# Substitutions in a minibinder against a sensor histidine kinase

The target is a sensor histidine kinase from Oceanospirillaceae.

Target sequence: MTGLQHLDIEALEELRDVMEDEFDCLIETFITDADKKLVALKAAIEANDPSEIGKVSHSFKGSCSNIGAPYLSDLCKISEDKGRNEDTTDIDVLYEQIKDEYHQVKNLLSEQLSQ

Starting binder sequence: SFKRQKQFLKLLKYFFKLFKKKGKLSKKLKEIREGFDDLFAEVPDDFLDEDDDEEELSEEDQKVAEQESKGLEKFKKYVKKKLNQ

Every structure and effect described here is computed by prediction, and none is measured.

## F19→M and G71→N

Are F19→M and G71→N good or bad for binding? Good, the prediction says, so this candidate replaces the starting binder as the reference, the best design so far. In the binder's first helix, F19 rests against the target's C25 and L26. Methionine keeps both and reaches T29, perhaps because it is more flexible. Position 71, in the fourth helix, stays clear of the target. The binder's K10 also gains the target's N66, while Q7 loses its hydrogen bond to that residue's backbone.

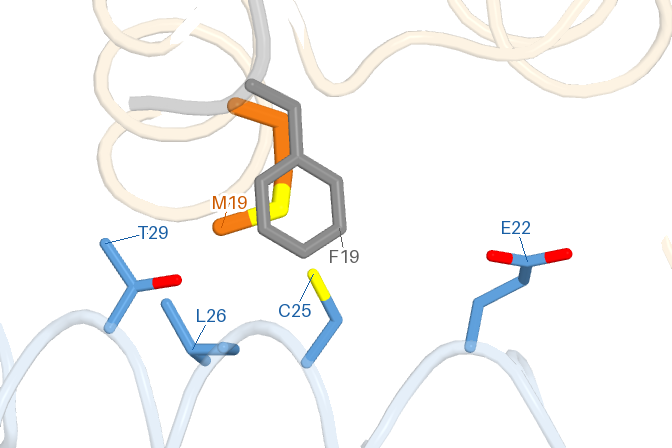
F19→M beside target E22, C25, L26 and T29, with the old side chain gray, the new one orange and target residues blue. In every panel, a dashed line is a polar contact in that particular model; the text counts only contacts that most of the models share.

## L11→S and Y14→T

Do L11→S and Y14→T strengthen, weaken or preserve binding? They weaken it greatly, by this estimate, and no reliable complex emerges. In the reference's first helix, L11 touches the target's A11, L12, L15 and I67, while Y14 covers L26, F30, N66 and I67. Small polar replacements probably leave this largely hydrophobic surface unfilled.

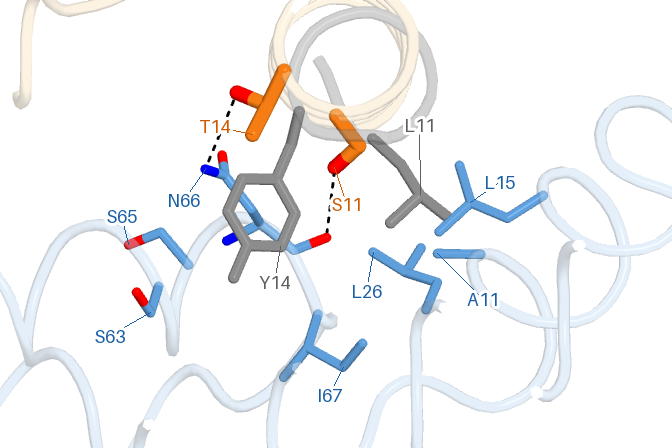
L11→S and Y14→T near target A11, L15, L26, N66 and I67.

## Y14→R, L29→R and V79→Y

Is complex formation favoured by Y14→R, L29→R and V79→Y? It is predicted to be strongly disfavoured, with the binder's placement left uncertain. Arginine at 14 would bring a charge to the target's L26, F30 and I67, a plausible cost. But the second helix's L29, beside target E22, and the fourth helix's V79, against target V18, change too.

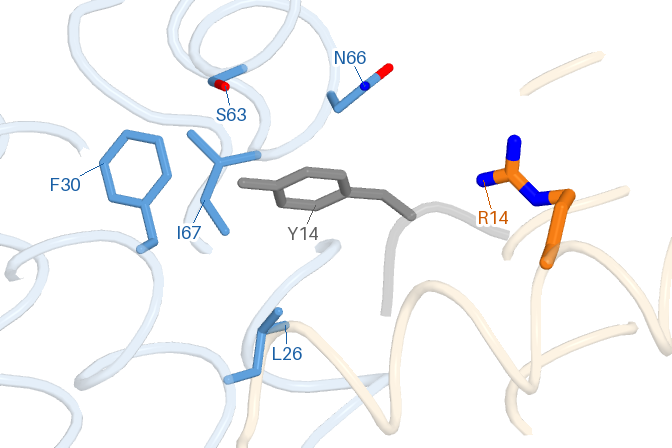
Y14→R laid onto the reference's pose, near target L26, F30, S63, N66 and I67.

## R4→D, Y14→F, L29→F and K76→R

Are these four substitutions tolerated without loss of affinity? No, predicted affinity falls. Early in the first helix, R4 forms salt bridges with the target's E10 and E14, whereas aspartate sets a negative charge beside E10, a likely penalty. F14 keeps the tyrosine's partners, and F29 adds target M19. In the fourth helix, R76 keeps the salt bridge to target E14 but leaves V18.

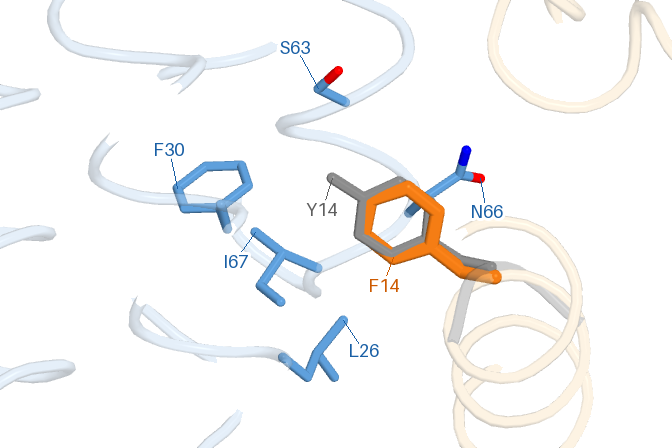
Y14→F among target L26, F30, S63, N66 and I67.

## Y14→W and L18→A

Good or bad for binding: Y14→W with L18→A? Very bad, in a prediction that finds no convincing binding arrangement. Tryptophan may be too bulky for the tyrosine's place by the target's F30 and I67. Alanine, one turn along, may be too short to reach target T29 as L18 does.

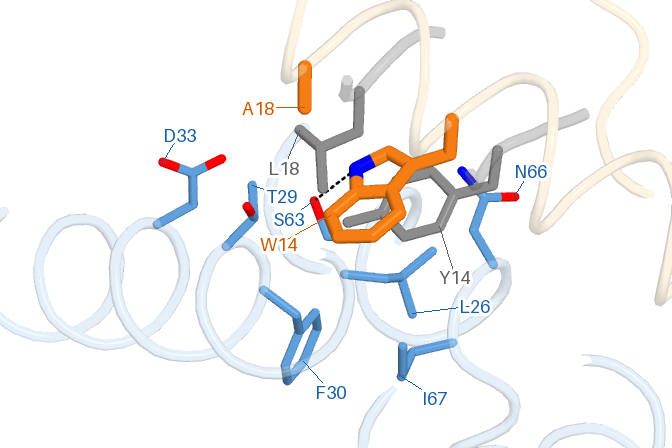
Y14→W and L18→A near target L26, T29, F30, D33 and I67.

## L11→I, F15→L and K76→I

What should we expect of L11→I, F15→L and K76→I? Stronger predicted binding, which makes this candidate the reference. Of the leucine's partners, I11 keeps only target I67. In the same helix, position 15 gives up the target's M19 and E22, keeps L26 and gains I67. I76 retains target V18 without the salt bridge to E14.

The smaller residue at 15 may let the binder settle differently, though it is not tested alone. Its Y14 leaves I67 and hydrogen-bonds to target S63, its L18 reaches D33, and its I32 meets M19.

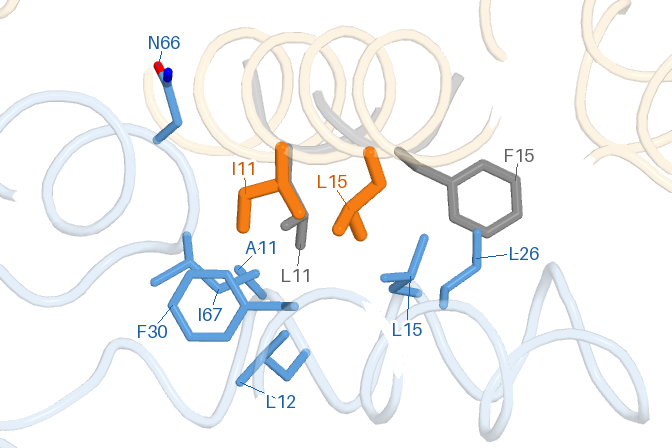
L11→I and F15→L near target A11, L12, L15, L26, F30 and I67.

## F8→L, I11→A, M19→K and N84→T

Do these substitutions favour or disfavour the complex? They heavily disfavour it in the model, which cannot place the binder reliably. Three hydrophobic contacts of the first helix change together: F8 against the target's E14, L15 and V18, I11 against I67, and M19 against C25, L26 and T29. Shrinking two and charging the third probably costs much of the fit. N84, near the binder's end, only grazes target E20 in the reference.

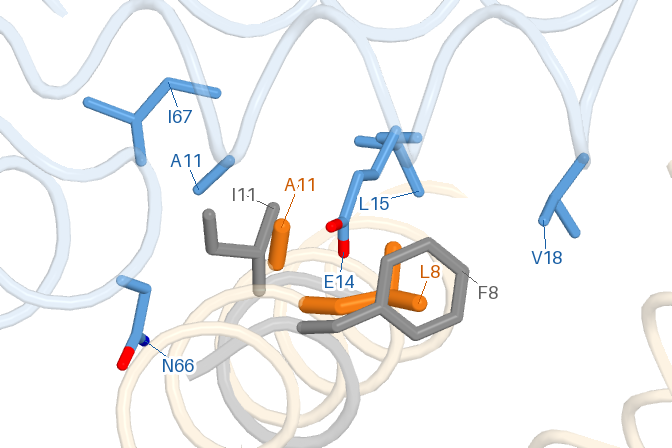
F8→L and I11→A near target A11, E14, L15, V18 and I67.

## R4→L, D52→T, E56→N and N84→K

Does affinity survive R4→L, D52→T, E56→N and N84→K? Yes, it is even predicted to improve, and all four pass into the new reference. L4 exchanges the salt bridge with target E14 for contact with E10 and A11, and the binder's I11 gains target L12. Loop positions 52 and 56 make no lasting contact, nor does K84. Those three substitutions make the binder more positive, which might suit this acidic target, but none of the four is isolated.

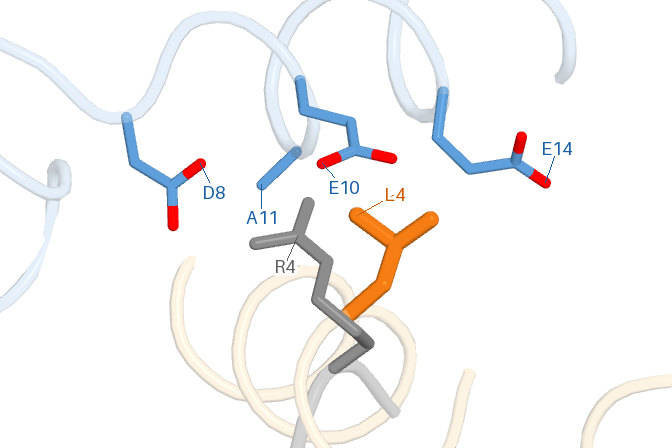
R4→L near target D8, E10, A11 and E14.

## D49→K and K70→E

Are D49→K and K70→E good or bad for binding? Neither, as computed, so the reference stands. These positions, in the third and fourth helices, do not engage the target before or after, and the two charge reversals cancel overall.

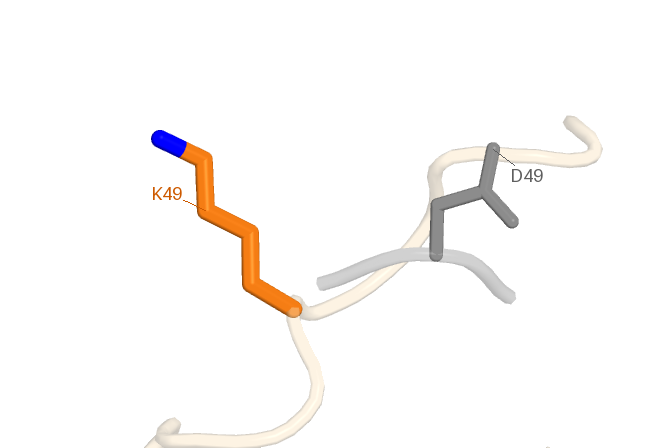
D49→K with the old binder laid onto the new pose, and no target residue close enough to draw.

## Q7→T, I11→T, K22→Y and L83→Y

Would these four strengthen, weaken or preserve binding? Weaken it sharply, by this estimate. T11 hydrogen-bonds to the backbone of target N66 but loses the isoleucine's hold on L12 and I67. Later in the first helix, Y22 still meets target T29 and D33, with a hydrogen bond replacing the salt bridge to D33. In the fourth helix, L83 lies against target M19 and E20, while tyrosine only brushes E20. Position 7 remains marginal. The new hydrogen bonds apparently cannot repay these losses.

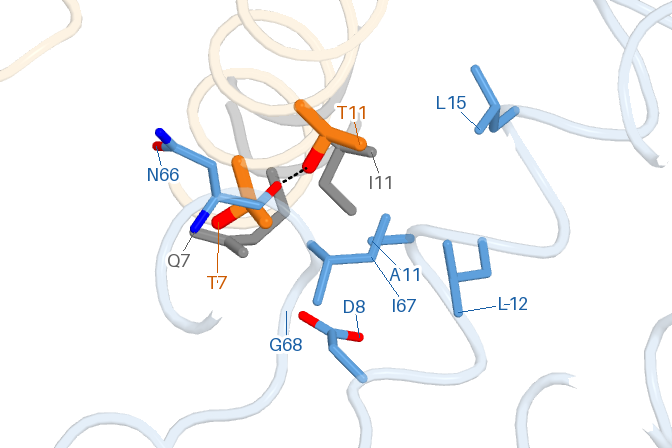
I11→T and Q7→T near target D8, A11, L12, N66 and I67.

## L12→M, L18→R, L29→F and L83→F

Is complex formation helped or hindered by this set? Greatly hindered, according to a prediction that yields no dependable complex. The binder's L18 fits against the target's T29, F30 and D33. Arginine could in principle pair with D33, but may suit F30 poorly. The other three leucines also touch the target (L12 at L15, L29 at E22, L83 at M19 and E20), so the cause remains open.

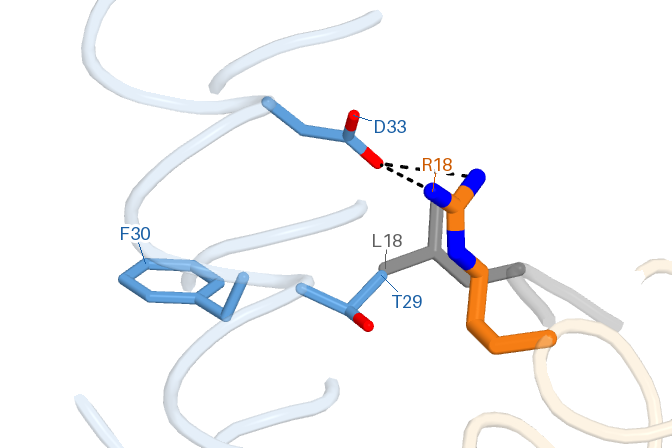
L18→R near target T29, F30 and D33.

## D37→N, D49→K and Q67→K

Are D37→N, D49→K and Q67→K tolerated? No, predicted affinity drops steeply and the binding arrangement becomes uncertain. These residues, in the second, third and fourth helices, have no stable target partners in the reference, and D49→K appeared harmless alongside K70→E. The contacts do not explain this result.

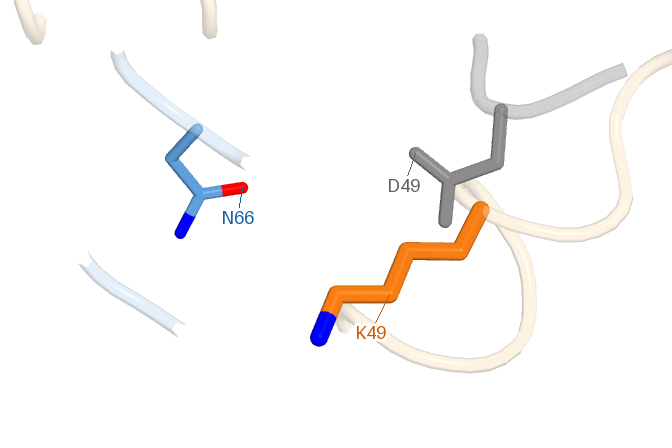
D49→K laid onto the reference's pose, with target N66 drawn.

## Y14→R, L29→I and I76→L

Good or bad for binding: Y14→R, L29→I and I76→L? Very bad, as modelled, with no trustworthy placement. The swaps at 29 and 76, beside target E22 and V18, are chemically mild. Arginine, however, removes the ring that lies against the target's F30, N66 and I67 and the hydroxyl that bonds to S63. Both candidates carrying Y14→R fare poorly, making it the leading suspect.

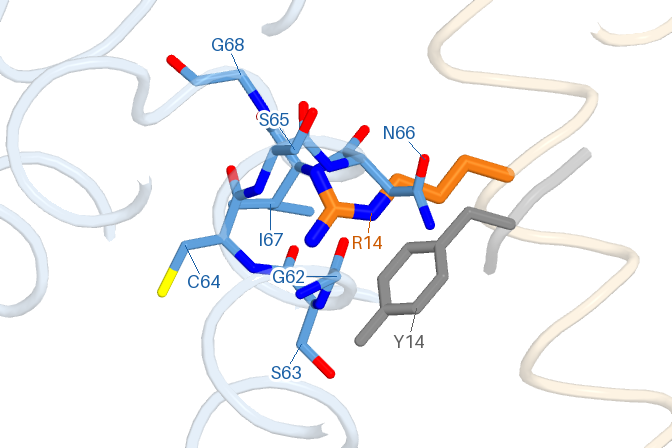
Y14→R laid onto the reference's pose, near target S63, S65, N66 and I67.

## F16→L and K17→N

What is the best estimate for F16→L with K17→N? Binding is predicted to be roughly preserved, and the reference is kept. Although both sit in the first helix, neither holds a target contact before or after. The binder's K22 and K24 slip away from target T29, and K80 loses its hydrogen bond to the backbone of D17, at little apparent cost.

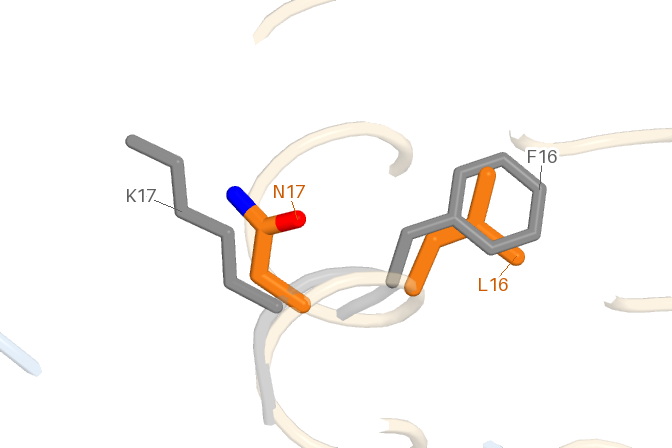
F16→L and K17→N, with no target residue close enough to draw.

## F8→R and I11→F

Do F8→R and I11→F favour complex formation? They are predicted to disfavour it strongly, leaving no credible bound arrangement. Arginine might reach target E14, but it is a poor substitute for a ring against L15 and V18. Phenylalanine may crowd the space that I11 fills beside the target's L12 and I67.

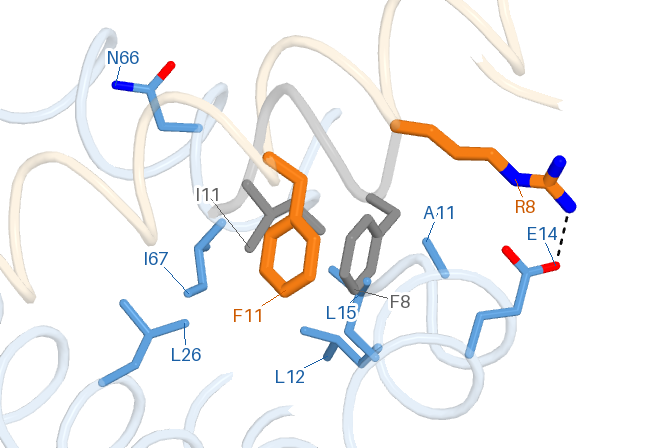
I11→F and F8→R near target A11, L12, E14, L15 and I67.

## L4→R, I11→L and I76→K

Can these three positions return to their starting residues without loss of affinity? Yes, predicted affinity is about unchanged, and the reference stays. R4 forms salt bridges with the target's D8 and E10. L11 exchanges target L12 for A11 and L15, keeping I67, and K76 regains target E14 while holding V18. The earlier gains may therefore owe more to the substitutions still present, such as F15→L, than to these three.

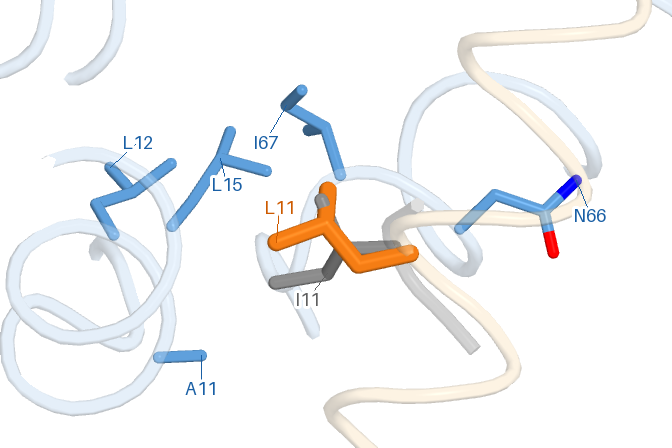
I11→L near target A11, L12, L15, N66 and I67.

## L4→R, L39→Q, A41→P and S69→E

Is this combination good or bad for binding? Very bad, by prediction. R4 leaves target A11 and forms a salt bridge with E10, but arginine here was acceptable in the previous candidate. Positions 39 (second helix), 41 (a loop) and 69 (fourth helix) stay off the target. Losing a leucine or adding a proline may disturb the binder's own fold. Consistent with some shift, its K24, I32 and K80 lose contacts with target T29, M19 and D17, respectively, although its S26 gains E22 and its L29 gains M19.

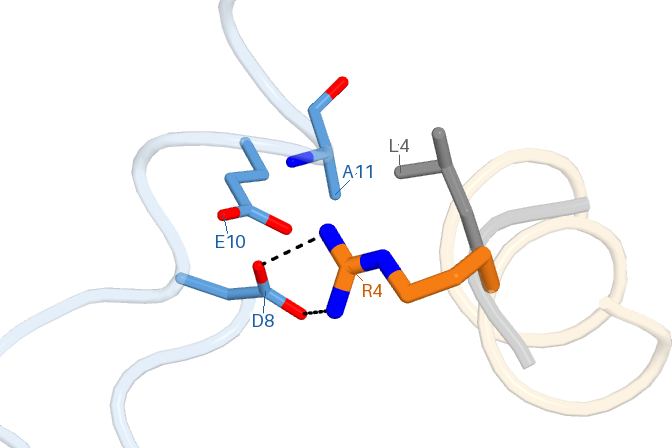
L4→R near target D8, E10 and A11.

## L18→M and K80→L

Do L18→M and K80→L strengthen, weaken or preserve binding? They weaken it severely, by this estimate, and the complex is no longer well defined. Methionine may fit the target's T29, F30 and D33 less snugly than leucine. In the fourth helix, L80 can make neither the lysine's salt bridge to target E20 nor its hydrogen bond to the backbone of D17. Either substitution could be responsible.

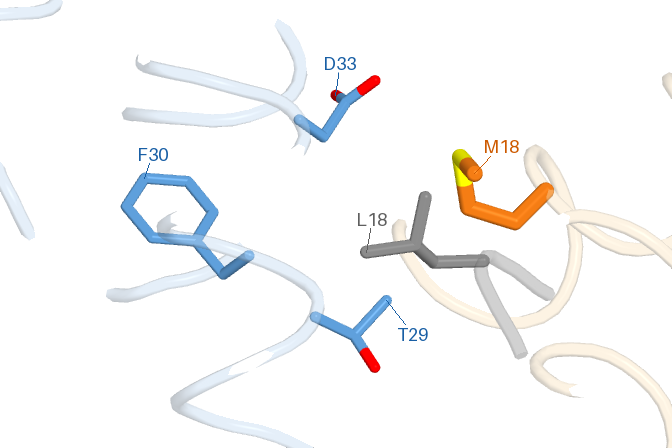
L18→M near target T29, F30 and D33.

## The resulting design

The best design overall carries R4→L, L11→I, F15→L, F19→M, D52→T, E56→N, G71→N, K76→I and N84→K. It is predicted to bind far better than the starting binder, with a confidently modelled interface.

Final binder sequence: SFKLQKQFLKILKYLFKLMKKKGKLSKKLKEIREGFDDLFAEVPDDFLDEDTDEENLSEEDQKVAEQESKNLEKFIKYVKKKLKQ

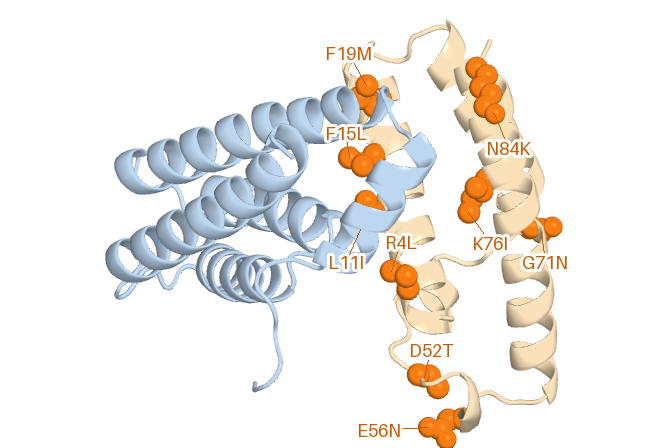
The final complex, with the target pale blue, the binder pale orange and side chains that differ from the start as orange spheres.

## What does this target want from a binder?

The predictions favour a hydrophobic stripe along the binder's first helix, though all the evidence comes from combined substitutions. They favour phenylalanine at 8 against the target's L15 and V18, isoleucine or leucine at 11 against I67, and tyrosine at 14 between F30 and S63. Further along, they favour leucine at 15 against target L26, leucine at 18 against T29 and F30, and methionine at 19 against C25 and L26. The binder's I32, V79 and L83 add nonpolar contact around the target's V18 and M19.

At the acidic rim, the favoured design pairs its K22 with target D33 and its K80 with E20. Position 4 appears to accept leucine or arginine, and position 76 isoleucine or lysine.

The predictions argue against small, charged or oversized replacements in the stripe, and against an acidic residue facing target E10. They also counsel care away from the interface, where some substitutions accompany large computed losses.